The target is a phospholipid transport system transporter-binding protein from Moraxellaceae.

Target sequence: MSNVATLTMQNTRLHLGGVVHFDNAEKVCQDGLELLKKSPNPLIVDMQALESSSSVVIAILLRWMRAANQAQQRLCIANMPDKLRAIVRVSGLTDAFSEVD

Starting binder sequence: EEFAEPLLQLMEEFAKEGAGKSKTLAKDFLEALYDWIEDQEKKGKISSAVAKKIIKRIKKLLKKIEAQ

Predicted starting complex, target first:
Amino acid sequence: MSNVATLTMQNTRLHLGGVVHFDNAEKVCQDGLELLKKSPNPLIVDMQALESSSSVVIAILLRWMRAANQAQQRLCIANMPDKLRAIVRVSGLTDAFSEVD
Amino acid sequence: EEFAEPLLQLMEEFAKEGAGKSKTLAKDFLEALYDWIEDQEKKGKISSAVAKKIIKRIKKLLKKIEAQ
Repeated sequence: MSNVATLTMQNTRLHLGGVVHFDNAEKVCQDGLELLKKSPNPLIVDMQALESSSSVVIAILLRWMRAANQAQQRLCIANMPDKLRAIVRVSGLTDAFSEVD
Repeated sequence: EEFAEPLLQLMEEFAKEGAGKSKTLAKDFLEALYDWIEDQEKKGKISSAVAKKIIKRIKKLLKKIEAQ
């Protein structure tokens, strides 16, 4: 399904899946901010189901990281796609994200 | 230092695409980068010259987004 993104809380993990692009990114971001308010600490954002590696996901993750930091919540990333990780690295943002296995 | 050009290109992409479709997210992204770059400069991980170049561009892009 093109243009469909999913955001699902399961077993202390926030699963980000589907296709994220600029047309749906703001809604995905806001939905995640609401879920953060009810989330465990630490929260793990799991990206294994993500079907696209658009750079806009980086902006979403940074916004979620800012919200978590303001709430004294630790947010970690699991299964970041290799293409997205490469963009993060070349843009100098590797240390902004805490990746877990 | 070699990250500066790729980062600037990413910022331009977000300002162009985000301002019309995801204005709040584009602004949040640029503000988060502002804070990140300042922190990296204070830690000595990037030079002040590079930090000033990136921050100057962030400020220009934020003004452009606000004008839309």

Every structure and outcome here comes from computational prediction, and none has been measured in a laboratory.

Is the Lys23Pro variant a poorer binder of the target than the starting design?

Prediction: No, it is a better binder. Binder position 23 opens the second helix, and both lysine and proline only graze the target's Glu26. The binder's neighboring Ser22 now rests against Glu26 and Thr24 gains a backbone hydrogen bond to it, although Lys45 loses its salt bridge to the target's Asp95. Proline suits the first turn of a helix and may steady this stretch. The variant becomes the template, the design that further mutations build on.

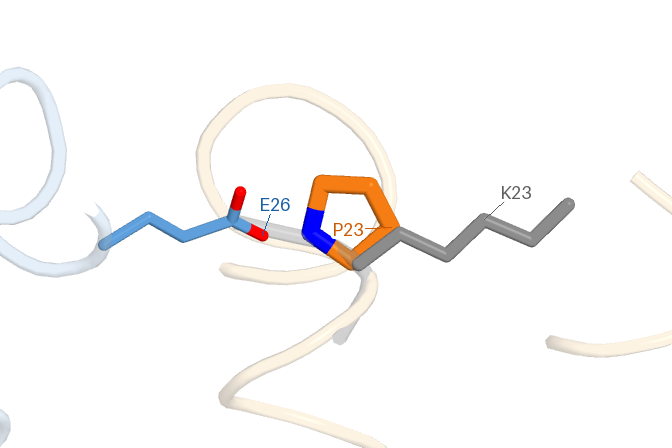
Lys23Pro beside the target's Glu26, with the old side chain in gray, the new one in orange and target residues in blue. Throughout, dashed lines are the polar contacts of just the one model drawn; the discussion ignores those that don't recur across predictions.

Will the target be bound less tightly after Trp36Tyr?

Prediction: No, about equally tightly. Either ring, projecting from the binder's second helix, lies against the target's Leu93, Asp95 and Ala96. Tyrosine adds a hydrogen bond to the backbone of the target's Gly92, which may offset its smaller surface. The template keeps Trp36.

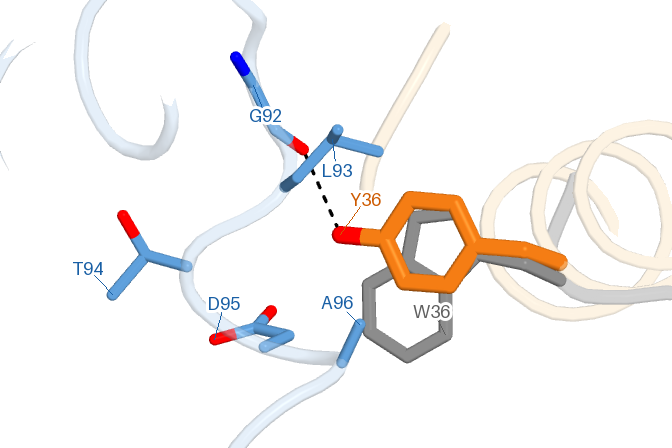
Trp36Tyr with target residues Gly92 through Ala96.

Is the Leu25Ile variant better, worse or tied with the template?

Prediction: Roughly tied. Leu25, early in the binder's second helix, touches the target's Ala25, Cys29, Ala59 and Ile60. Isoleucine gives up Ala59 and the backbone hydrogen bond to Glu26 but reaches Phe22 and Val56. This looks like an even trade within a hydrophobic patch, and Leu25 stays.

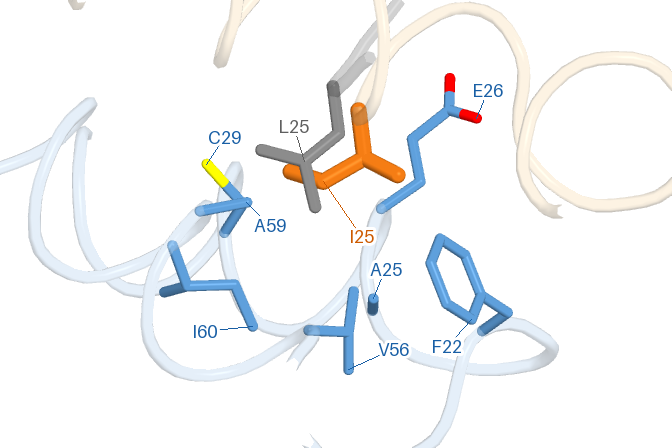
Leu25Ile among the target's Phe22, Ala25, Cys29, Val56, Ala59 and Ile60.

Up, down or flat: where does binding go after Glu13Asp, Lys21Ile and Thr24Arg together?

Prediction: Down. In the binder's first helix, the shorter Asp13 loses the hydrogen bond to the target's Ser55. In the following loop, Ile21 still touches the target's Phe22 but cannot form lysine's salt bridge to Asp23. Arg24 lies against the target's Glu26 and Gln30 without threonine's backbone hydrogen bond. The lost polar contacts plausibly add up, but no single mutation can be blamed, and none is kept.

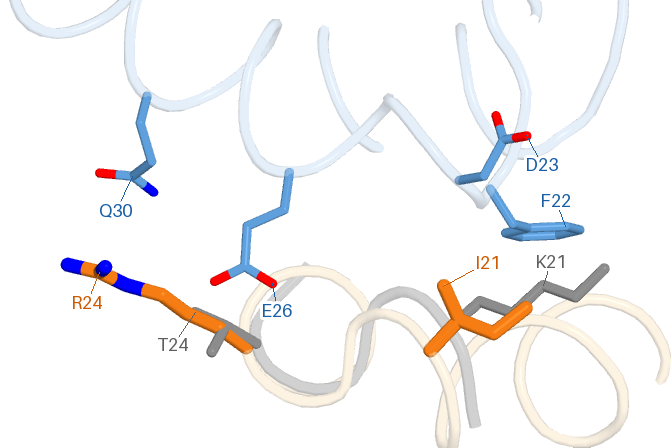
Lys21Ile and Thr24Arg near the target's Phe22, Asp23, Glu26 and Gln30.

Suppose we introduce Phe29Ile. What happens to binding?

Prediction: Binding decreases sharply. Phe29, in the binder's second helix, spans the target's Ala59 and Leu62, while isoleucine reaches only Ala59. The binder's Phe14 also leaves the target's Val56, and Thr24 and Leu25 lose their backbone hydrogen bonds to Glu26. A side chain that branches close to the backbone may fit poorly here and unsettle its surroundings. Phe29 stays.

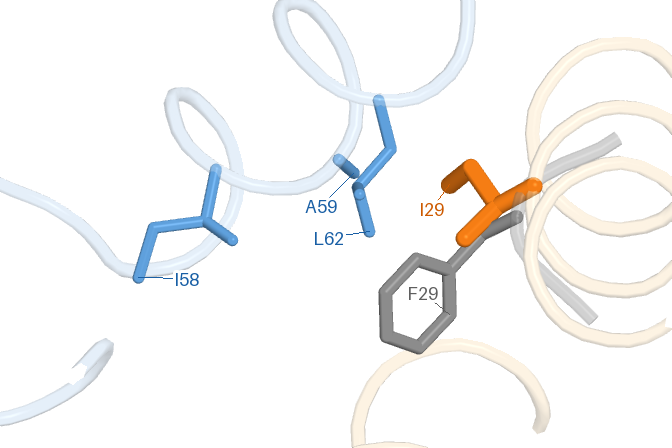
Phe29Ile facing the target's Ile58, Ala59 and Leu62.

Do Phe3Leu, Leu10Met and Leu25Pro together make a better or a worse binder?

Prediction: A much worse binder. In the template, Phe3 rests on the target's Ser91 and Gly92, Leu10 brushes the surface around Ile58, and Leu25 sits in its hydrophobic patch. The variant cannot be placed reliably on the target, so its contacts are unknown. Proline is a reasonable suspect, since it could distort the helix and remove leucine's packing, but the mutations are not tested separately. All are discarded.

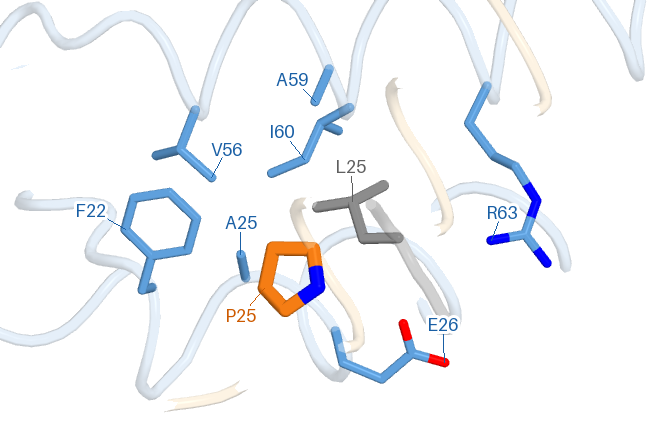
Leu25Pro with the target's Phe22, Ala25, Glu26, Val56, Ala59, Ile60 and Arg63.

Is the Leu7Phe variant a poorer binder than the template?

Prediction: Yes, a far poorer binder. Leu7, in the binder's first helix, touches the target's Ser91, and phenylalanine keeps that contact while adding Leu93. Farther away, however, the binder's Ser22, Thr24 and Leu25 lose interactions with the target's Glu26. The bulkier ring may shift how the binder sits, though the local contacts do not explain so large a drop. Leu7 is retained.

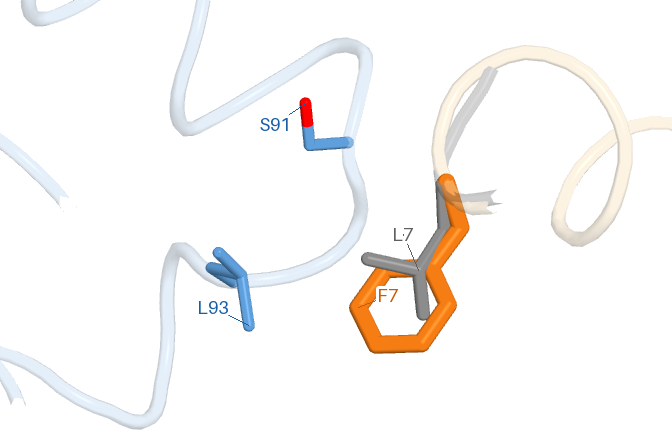
Leu7Phe next to the target's Ser91 and Leu93.

Will the target be bound less tightly after Glu31Asp?

Prediction: No, about as tightly. Glu31, on the binder's second helix, forms a salt bridge with the target's Arg66, which the shorter aspartate hardly reaches. This pairing seems to contribute little, as is common for salt bridges exposed to water. The template is unchanged.

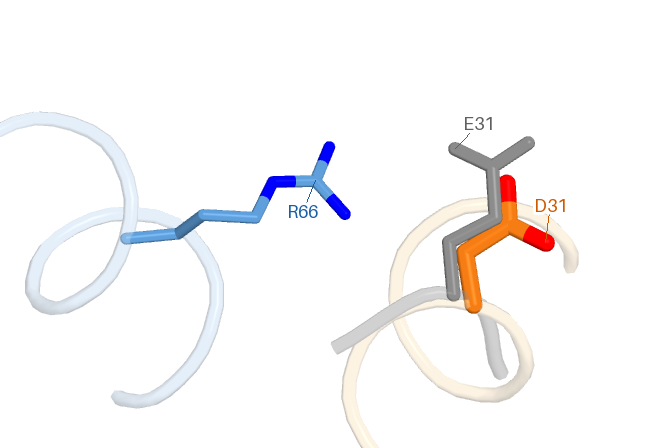
Glu31Asp and the target's Arg66.

Better, worse or a tie: how does the Phe3Tyr variant compare?

Prediction: Worse. Near the start of the binder's first helix, phenylalanine covers the target's Ser91 and Gly92, whereas tyrosine keeps only Gly92. The added hydroxyl finds no hydrogen bond partner on the target and may displace the ring. The binder's Lys45 regains its salt bridge to the target's Asp95, apparently without compensating. Phe3 stays.

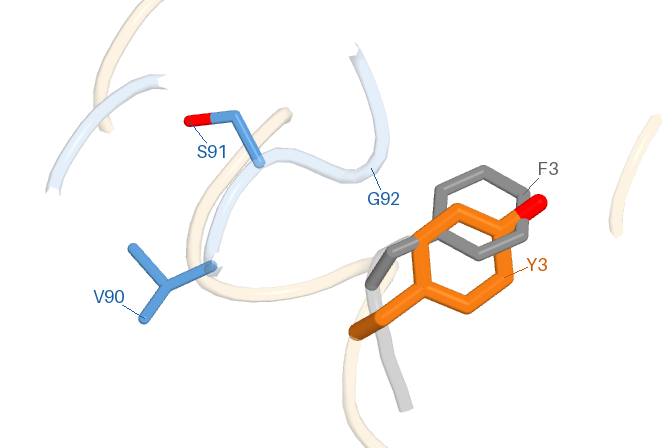
Phe3Tyr beside the target's Val90, Ser91 and Gly92.

Is binding up, down or flat after Gly18Trp, Leu25Met and Asp28Glu?

Prediction: Essentially flat. Gly18, in the binder's first helix, scarcely meets the target's Phe22, while tryptophan covers Phe22, Ala25 and Val56. Met25 retains the target's Ala25 and touches Glu26 but lets go of Cys29, Ala59 and Ile60. Glu28 preserves aspartate's salt bridge to the target's Arg63. The binder's Phe3, Pro6 and Leu7 also lose contacts at the target's Val90 and Ser91. Gains and losses may cancel, and the set is not adopted.

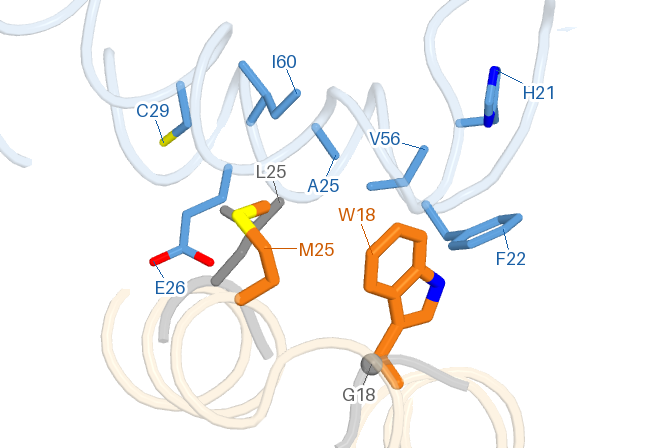
Leu25Met and Gly18Trp with the target's Phe22, Ala25, Glu26, Cys29, Val56 and Ile60.

What happens to binding if we introduce Ala32Ile?

Prediction: Binding increases greatly. Ala32, in the binder's second helix, makes only glancing contact with the target's Leu62 and Arg66. Isoleucine settles against both and against Arg63, with no other contacts gained or lost. Arginine has a hydrocarbon stem beneath its charged tip, so these residues can offer a largely nonpolar surface. Isoleucine probably fills space that alanine leaves empty. This variant becomes the template.

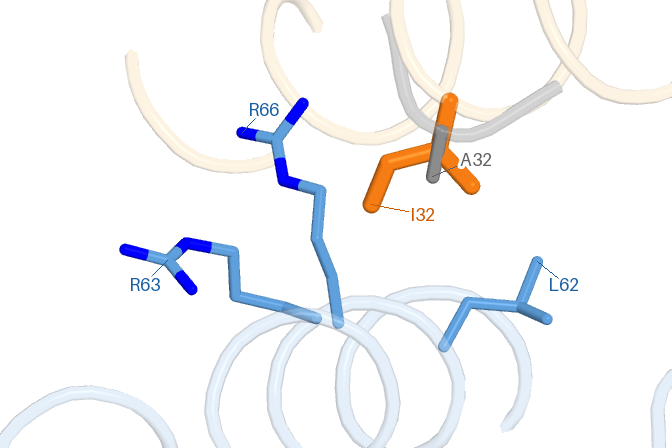
Ala32Ile with the target's Leu62, Arg63 and Arg66.

Does Phe29Leu turn this into a better or a worse binder?

Prediction: Neither; it stays comparable. Like isoleucine at this binder position, leucine keeps the target's Ala59 and loses Leu62, so that loss alone is unlikely to explain the earlier drop. Leucine branches farther from the backbone and suits a helix better, and the binder's Ile32 now covers the target's Leu62. Either difference could matter, since both side chain and template differ. Phe29 remains.

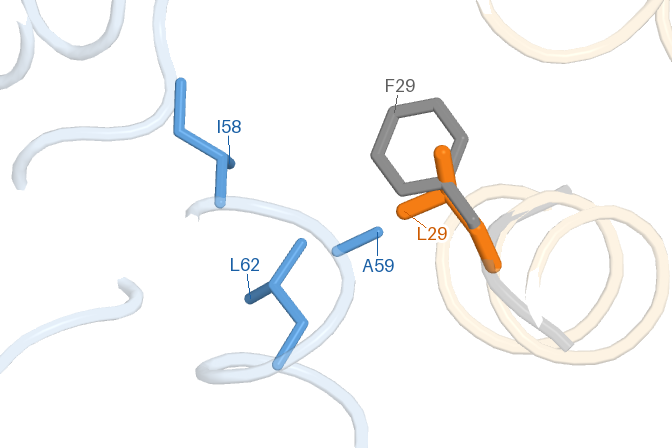
Phe29Leu facing the target's Ile58, Ala59 and Leu62.

Is the variant with Glu17Asp, Leu25Ile and Ile32Val a poorer binder than the template?

Prediction: Yes, a much poorer binder. Asp17, in the binder's first helix, still touches the target's Phe22. Ile25 loses the target's Ala59 and Ile60, this time without reaching Phe22 or Val56, and the smaller Val32 loses Arg63. Thinner packing along the second helix is a plausible cause. Leu25Ile alone was neutral on the previous template, but the contributions here cannot be separated. Nothing carries forward.

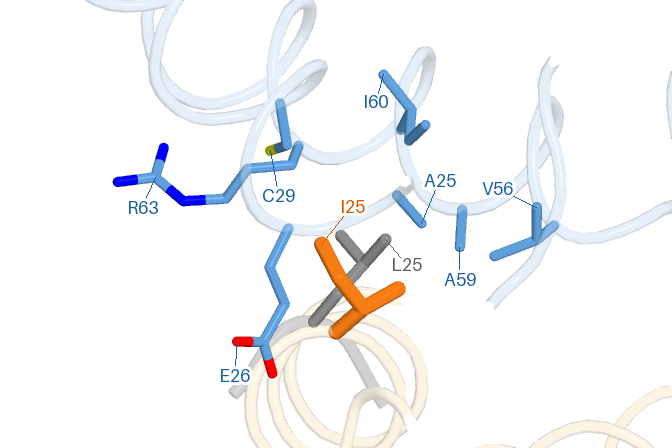
Leu25Ile with the target's Ala25, Glu26, Cys29, Val56, Ala59, Ile60 and Arg63.

With Ile32 in the template, will the target be bound less tightly after Trp36Tyr?

Prediction: No, about equally tightly. Tyrosine again keeps the contacts with the target's Leu93, Asp95 and Ala96 and bonds to the Gly92 backbone. The binder's Gln40 also gains a hydrogen bond to Asp95. Similar results on both templates suggest that either ring serves this patch. Trp36 stays.

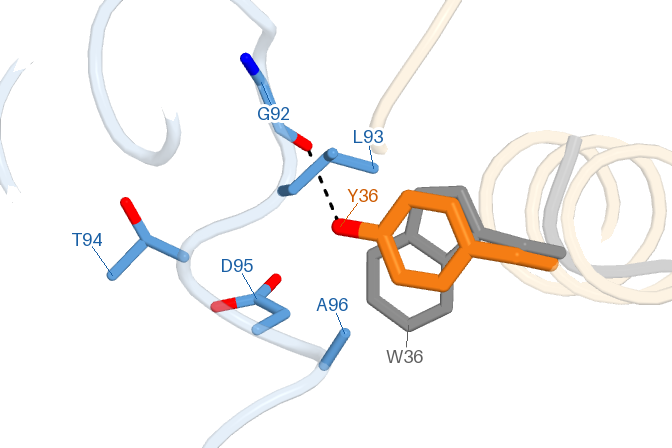
Trp36Tyr shown against target residues Gly92 through Ala96.

Would you call the Lys21Trp variant better, worse or a tie?

Prediction: Worse. Both side chains reach from the binder's loop to the target's Phe22 and Asp23, but the binder's Thr24 loses its backbone hydrogen bond to the target's Glu26. A flexible, positive side chain may suit this acidic neighborhood better than a hydrophobic one, which would also fit the earlier variant containing Lys21Ile. Lys21 is kept.

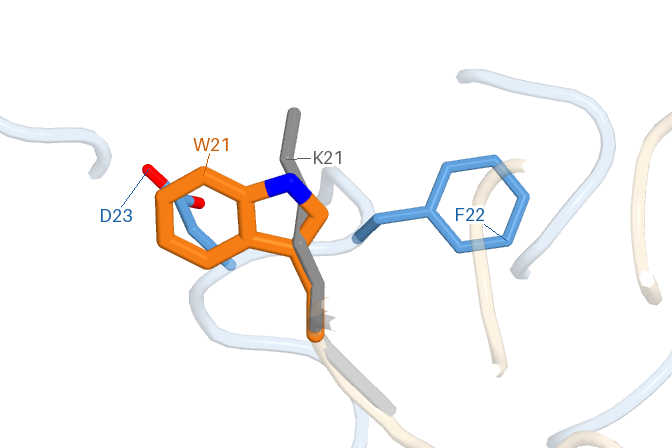
Lys21Trp beside the target's Phe22 and Asp23.

Does binding go up, down or stay flat after Ser22Thr?

Prediction: It stays about flat. The binder's Ser22, in the same loop, hydrogen bonds to the backbone of the target's Phe22 and touches Glu26. Threonine trades that bond for packing against Phe22. In the first helix, Leu10 gains contact with the target's Ser55 while Glu13 loses its bond to it. These exchanges appear to balance, and Ser22 stays.

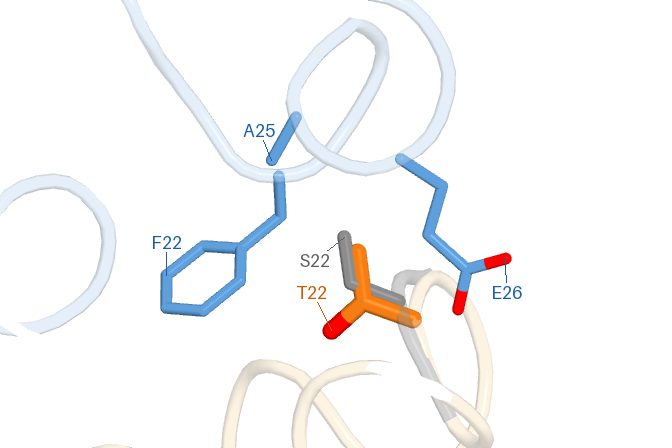
Ser22Thr near the target's Phe22, Ala25 and Glu26.

Suppose we introduce Phe14Ile, Asp28Glu and Leu62Lys. What happens to binding?

Prediction: Binding increases. Phe14, in the binder's first helix, touches the target's Phe22, Ser55, Val56 and Ala59. Isoleucine keeps only Phe22, while the nearby Leu10 gains the target's Ile58. Glu28 holds the salt bridge to the target's Arg63 but loses the one to Arg66. The binder's own position 62, in its third helix, makes no lasting target contact as leucine or lysine. The contacts do not readily explain the gain, and no single mutation can take the credit. All three are carried forward.

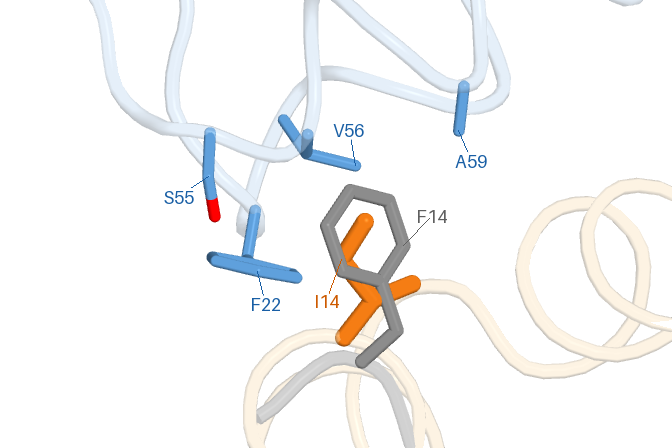
Phe14Ile with the target's Phe22, Ser55, Val56 and Ala59.

This variant is the best design of the run, carrying Phe14Ile, Lys23Pro, Asp28Glu, Ala32Ile and Leu62Lys. It is predicted to bind far better than the starting design, and its interface is modelled with confidence.

Final binder sequence: EEFAEPLLQLMEEIAKEGAGKSPTLAKEFLEILYDWIEDQEKKGKISSAVAKKIIKRIKKLKKKIEAQ

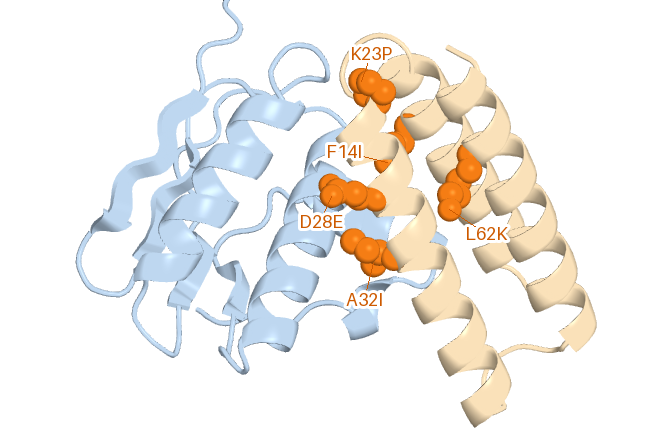
The whole final complex, with the target in pale blue, the binder in pale orange and the side chains that differ from the start as orange spheres.

What, then, does this target want from a binder? The predictions favor hydrophobic packing along the binder's second helix, above all isoleucine at position 32 against the target's Leu62, Arg63 and Arg66. Alongside it they favor leucine or isoleucine at 25 for the patch around the target's Ala25 and Cys29, phenylalanine at 29 over Ala59 (or leucine, with Ile32 present), and tryptophan or tyrosine at 36 over Leu93 and Ala96. In the first helix, they favor keeping Phe3 and Leu7 against the target's Ser91.

Around that core, the predictions favor the binder's Lys21 near the target's Asp23, serine or threonine at 22, and proline at 23 to open the helix beside the target's Glu26. Either acidic residue at binder position 28 pairs with the target's Arg63, while the salt bridge from 31 seems dispensable.

They disfavor tyrosine at binder position 3, phenylalanine at 7, tryptophan at 21 and isoleucine at 29. Proline at 25 and valine at 32 also call for caution, though each appears only in combination with other mutations.